# A nanobody against a bacterial CheW-like domain

The target is a bacterial protein containing a CheW-like domain, a fold known from chemotaxis signalling. The site combines hydrophobic strand residues, neighbouring loops and an acidic C-terminal tail.

Target sequence: MANNISVVEDGKKQFIVVKIGSEQYGIDISYVDNIVRMQKITRVPKAQTYFKGIINLRGEIVPVMSIRTRMDLEPDVFTDVTRIIILKLEEHGVLGLIVDEVKEVVTLGPDEIDKVAYDARNSKSNFINGVGKHGEELISLFDTNSIIDESESV

Starting nanobody: QVQLQESGGGLEQPGGSLRLSCATSGVDLDDVFMGWYRQAPGKQRELVATFAEDTPVIYADFVEGRFTISRDNAKNTVYLQMNGLRPEDTAVYYCHALLISPRRVSWNEYWGQGTQVTVSS

The two are predicted to dock like this:
């Protein structure tokens, strides 16, 4: 009999809850390949400031991005709980995303997720496609593909 | 379009030397991490060495000072000088480029076709 323990039930999604600044965000676990500790980052020449550099992850060089800088938040404050989430993005490959802390994994059904429309007046809405309800807490749900923006930066 | 072409592989004795070359086109060597990976049969591909302009070279621990990566920007060519070869160095060696866009939130990786290095036991 095939192992069925990893299958999410109908309509439910799993999210890794992370802390970024003072807020909590949910990252769809289907994009997450691994979570690693901070390590030495080698600068990337000529890259945008939110690209902190590259790391050597078990013999593979992986670009690393600061989500705080990408979202125009306060500068990074690295601590012993800072983590790099390794994302697998379909057409772009593997990206390390620096988050302030990894909290837990939650499972949310459709009734626990409210969709959020894009609002040009709120720059943070560019990265969020929903709000999850987990107990009495609200969790901003990350639109993982929105991290990638092939438009030119000014 | 970016193209990477390796050459210089072959058969060598333990303790011998080889120099691998990677001819590049469609990329400015000043804008990318250029490097070498290797893949032995039944194993995952692993970094050997990489660097970009004004960055320190990143060498894998197994290199142990035996290999040296370099570039000749006038020839658009990256080299891997391999000294003190061991049977464990037997693998297909791939040229690799990582381009992180200066203007967009994007990056691309490019791979050569590979060149076989065989070190007899």

Numbering runs sequentially along each chain, with no antibody scheme. All structures and changes in binding described here are predictions, not measurements. Each mutant is built on the current lead and compared with it.

## The CDR2 and CDR3 loops

The first mutant, T55P with R103I, is predicted to bind much more weakly. In the starting nanobody, T55 in CDR2 only grazes target T42, R43 and P45, while R103 in CDR3 brushes target Q48 and S153. The mutant has no reliable pose, and such light contacts do not explain the loss.

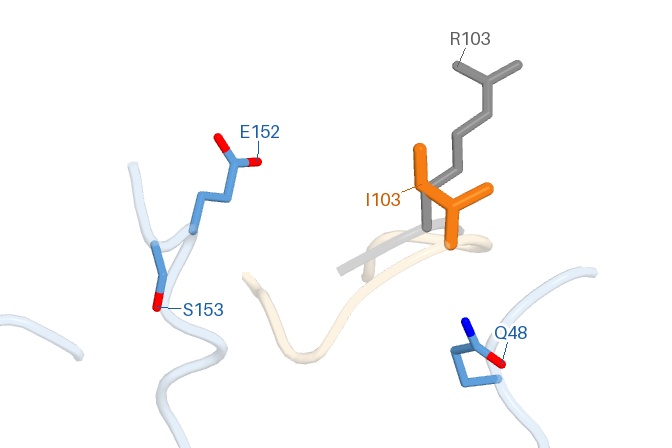
R103I beside target Q48, E152 and S153, with the old side chain gray, the new one orange and target residues blue. Here and below, any dashes link polar atoms that lie close in one sampled model; the discussion ignores those that don't recur across predictions.

Pairing L98I with P102W in CDR3 is expected to reduce affinity sharply. L98 rests on target I61, and the backbone of P102 hydrogen-bonds to target Q48. The mutant cannot be placed with confidence; either the altered branching or the bulky indole could be responsible.

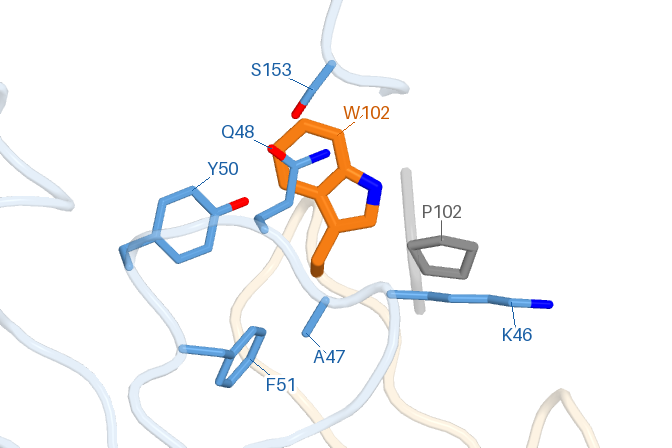
P102W, laid onto the earlier design's pose, near target K46, Q48 and F51.

T50L, in CDR2, is predicted to bind far more weakly, with no dependable pose. Threonine already packs against target I61, and the longer leucine may simply lack room.

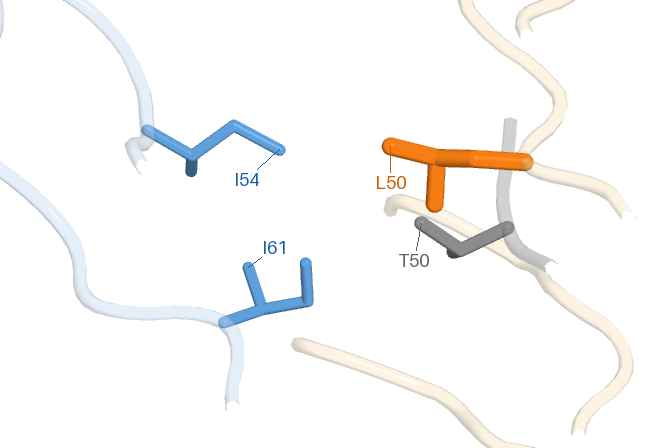
T50L with target I54 and I61.

## CDR3 and the acidic patches

E109M is expected to reduce affinity. The nanobody's E109 lies near target E60, normally an unfavourable pairing, yet methionine leaves the docking uncertain. Removing that charge is apparently not enough.

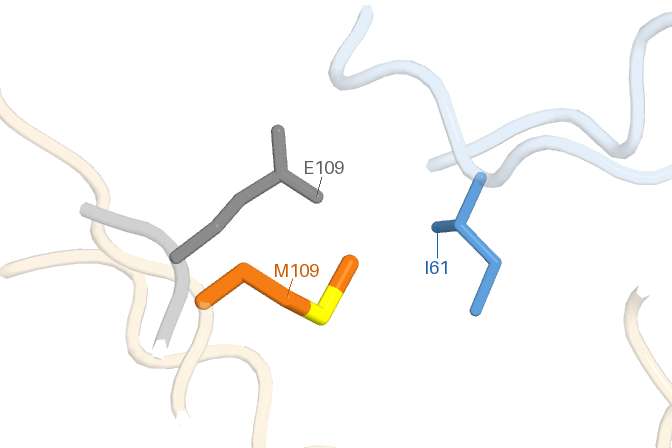
E109M beside target I61.

With L98W and R104E, the nanobody is predicted to bind much more weakly, and no clear pose emerges. R104 lies along target E150, S151 and E152, hydrogen-bonding to the E150 backbone. Glutamate could be repelled by this acidic tail, but tryptophan could equally crowd target I61.

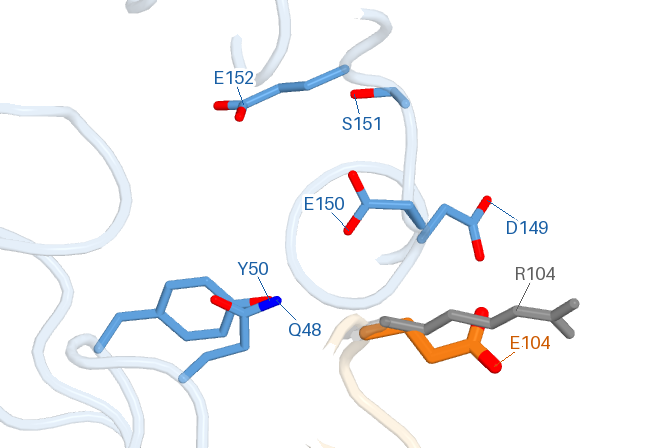
R104E with target residues including D149, E150 and E152.

T50R plus R104W is also expected to reduce affinity greatly. It puts a long, charged side chain where threonine meets target I61 and removes the arginine facing the tail. Without a trustworthy pose, the two effects cannot be separated.

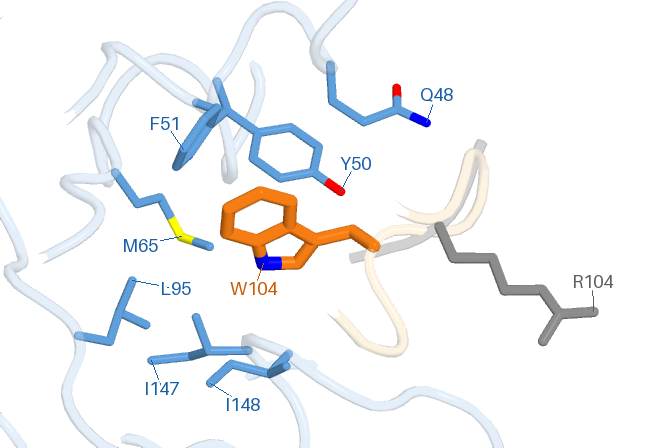
R104W with target residues including Y50, F51 and I148.

The I58R, R104D mutant is predicted to bind far more weakly, and its placement is unresolved. I58, in CDR2, packs against target T42 and I54, so charge replaces a nonpolar contact while an acid replaces R104. Every loss of R104 has fared badly, though always alongside another substitution.

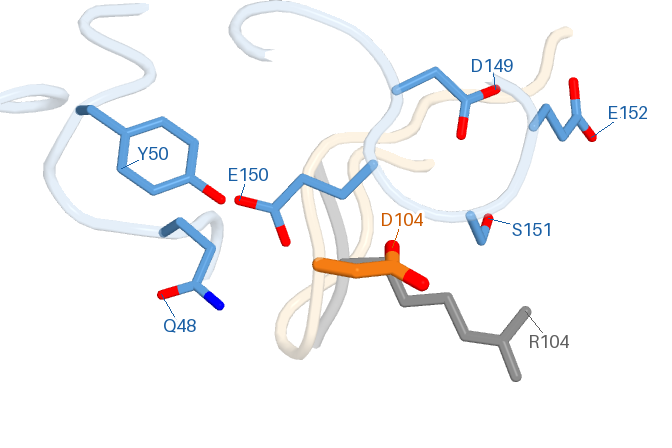
R104D with target residues including D149, E150 and E152.

## Around target I54 and I61

On its own, I58N is expected to reduce affinity. No firm pose results, but a polar amide is plausibly a poor substitute for isoleucine against target T42 and I54.

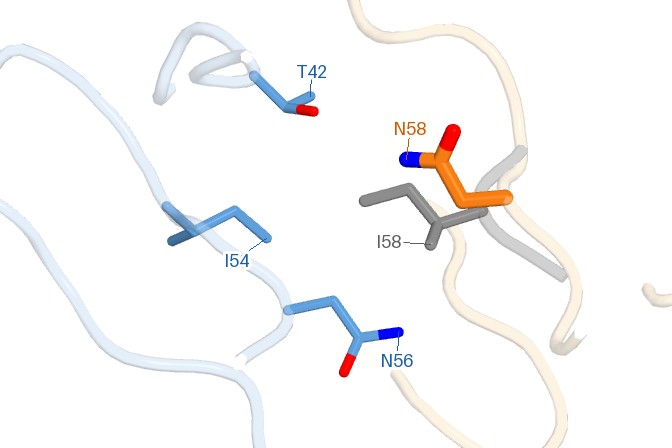
I58N, laid onto the earlier design's pose, with target T42, I54 and N56.

E109H is predicted to bind more tightly and becomes the current lead. The like-charge pairing with target E60 disappears, histidine lightly touches target I61, and the nanobody's F33 gains contact with target R43. Relief of repulsion may help, but methionine removed the charge too, and the contacts do not show why histidine differs.

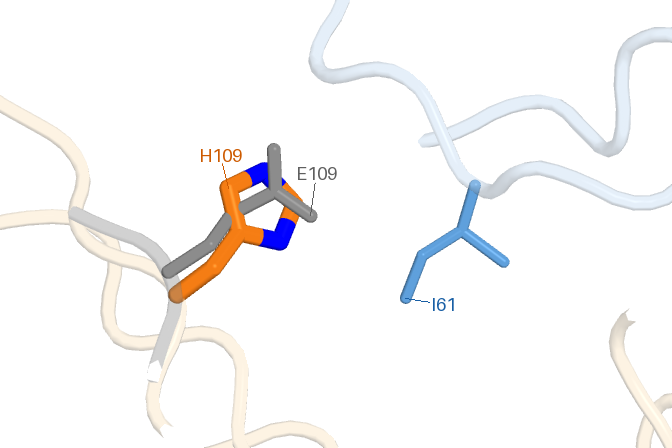
E109H beside target I61.

Adding A52V and I100V is expected to reduce affinity steeply, with no convincing pose. A52 in CDR2 sits against target P45, and I100 in CDR3 against target V44 and F51. One side chain grows and the other shrinks, so crowding and lost packing are both possible.

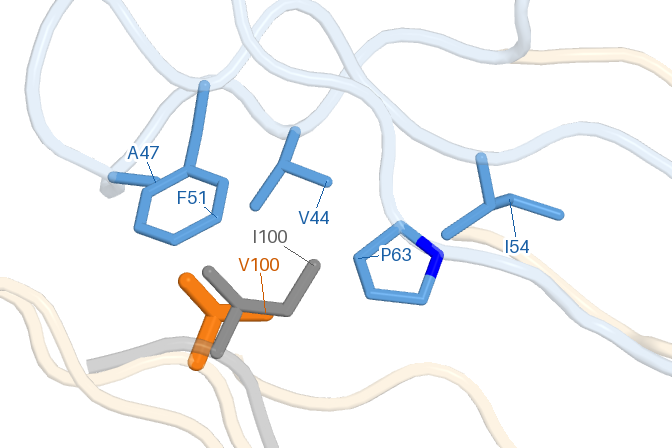
I100V with target residues including V44, F51 and I54.

## The CDR3 tip

V105F together with S106P is predicted to bind much more weakly. In the current lead, V105 nestles among target Y50, R70, I148 and E150, while S106 just reaches target F51. The mutant's orientation is uncertain; it introduces both bulk and a backbone constraint at the loop's tip.

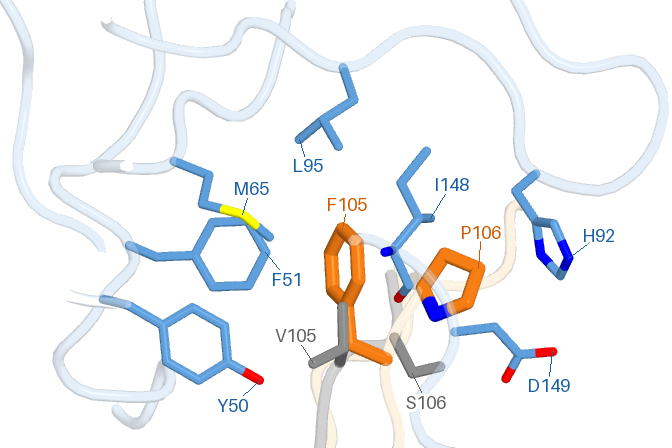
V105F and S106P with target residues including Y50, F51 and H92.

P102R is expected to leave affinity essentially unchanged and is not kept. Arginine preserves proline's packing on target K46 and its backbone hydrogen bond to target Q48. However, it brings positive charge near that lysine, and the nanobody's D31 stops packing there.

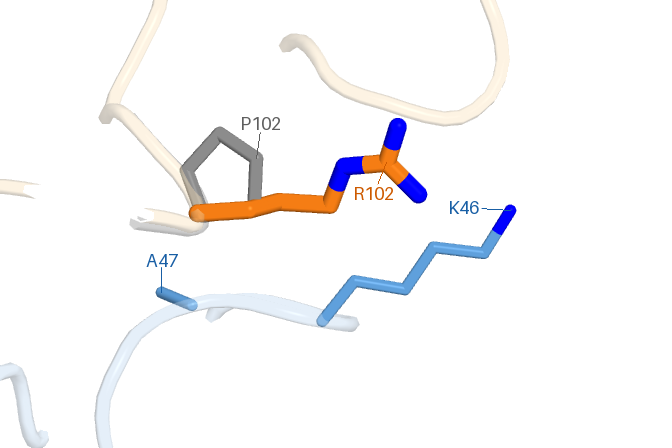
P102R beside target K46 and A47.

V105F alone is predicted to bind more weakly. Phenylalanine retains target Y50 and I148, adds a backbone hydrogen bond to Y50, and reaches target F51, M65 and L95, but leaves R70 and E150. Elsewhere, the nanobody's T55 gains target P45, while D31 loses its salt bridge to target K46 and F33 loses target R43. The ring may fit only by shifting the nanobody. The larger loss in the earlier pair suggests that S106P carries its own cost.

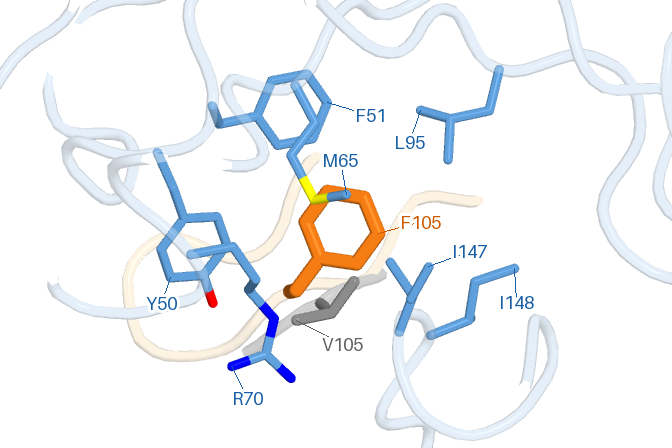
V105F with target residues including Y50, F51, M65 and L95.

Combining P102R with N108R is expected to enhance affinity, and both enter the current lead. N108 had no steady contact, whereas R108 packs on target H92 and forms a salt bridge with target E150. R102 still lies against target K46. The nanobody also gains hydrogen bonds from S106 to target H92 and from the R104 backbone to target Q48, while packing shifts around target R43, P45 and K46. Since P102R alone was neutral, N108R probably drives the gain by complementing the acidic tail.

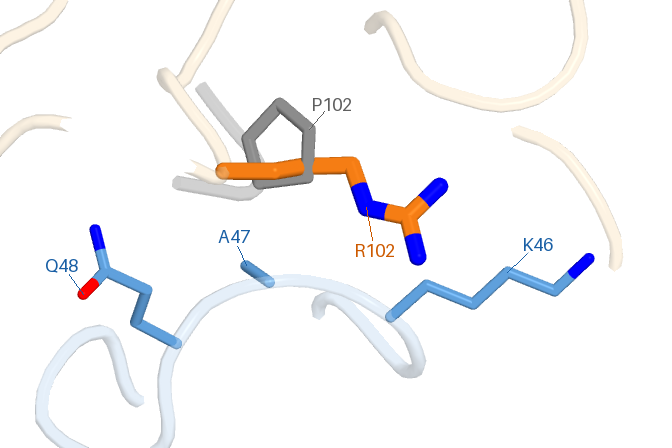
P102R with target K46, A47 and Q48.

## CDR1 and the first half of CDR3

The D28N, S101Y mutant is predicted to bind more tightly, so both substitutions are carried forward. Position 28, in CDR1, has no persistent target contact before or after, and tyrosine, like serine, only skims target Q48. The contacts do not explain the gain, and neither substitution can be credited alone.

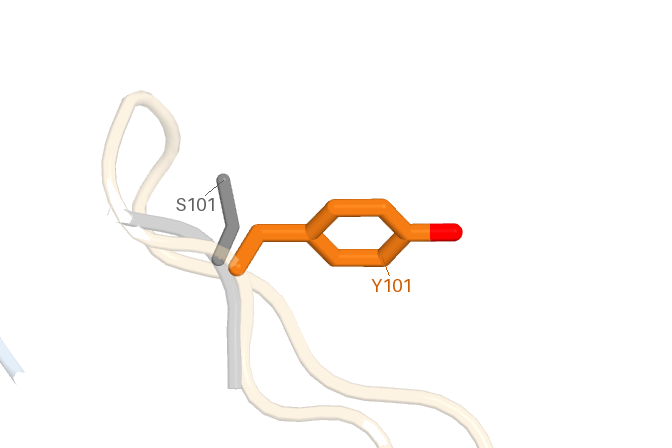
S101Y, with no target residue close enough to be drawn.

L98F with Y101G is expected to reduce affinity severely. Phenylalanine extends the contact from target I61 to I54 and P63, and glycine still only grazes target Q48. The nanobody's D31 gains a salt bridge to target K46, and V105 gains packing on target F51 and I148. However, backbone hydrogen bonds from R103 to target S153 and from V105 to target D149 vanish. Either the ring or the flexible glycine may disturb CDR3's alignment with the tail.

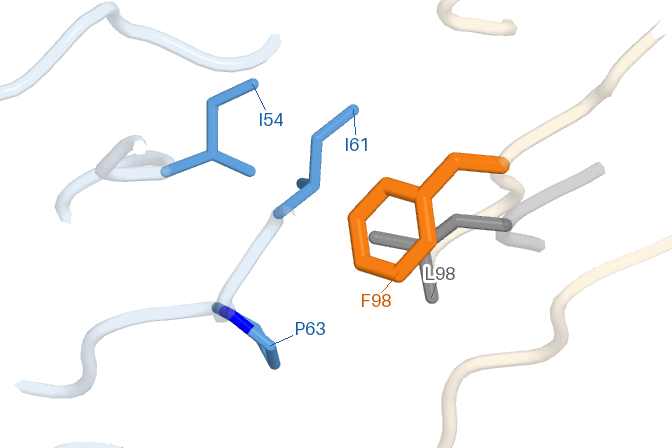
L98F with target I54, I61 and P63.

## The whole interface

The best design carries D28N, S101Y, P102R, N108R and E109H. It is predicted to bind far more tightly than the starting nanobody, with a confidently modelled interface.

Final nanobody: QVQLQESGGGLEQPGGSLRLSCATSGVNLDDVFMGWYRQAPGKQRELVATFAEDTPVIYADFVEGRFTISRDNAKNTVYLQMNGLRPEDTAVYYCHALLIYRRRVSWRHYWGQGTQVTVSS

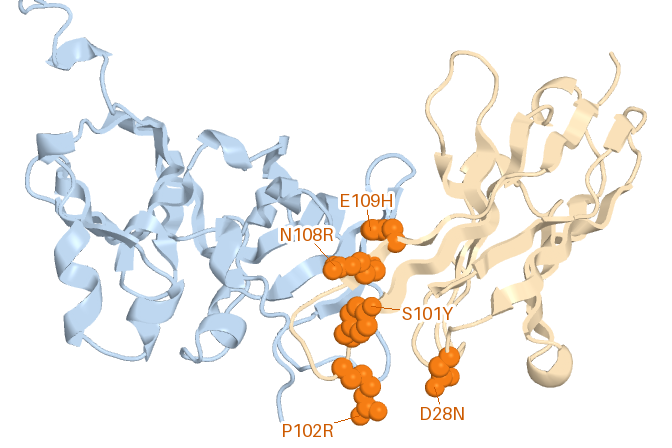
The final complex, with the target pale blue, the nanobody pale orange and side chains that differ from the start as orange spheres.

The predictions favor a close hydrophobic fit. Target I61 is covered by the nanobody's L47, T50, H96 and L98, with Y37 hydrogen-bonding to its backbone. F33, I58 and I100 of the nanobody cover target T42, V44, F51 and I54, while W107 lies among target F51, P63, L89, H92, L95 and I148. Of these nanobody residues, F33, Y37, L47, H96 and W107 were never varied, so their importance is inferred from contacts alone.

Along the acidic tail, the predictions favor arginines at nanobody positions 104 and 108, both paired with target E150, and backbone hydrogen bonds to target D149 and S153. At nanobody position 109, histidine is preferred to glutamate or methionine. They argue against larger side chains at nanobody positions 50 and 105 and polar ones at 58 and, less certainly because these came only in pairs, against replacing L98 or R104 or putting proline at 106.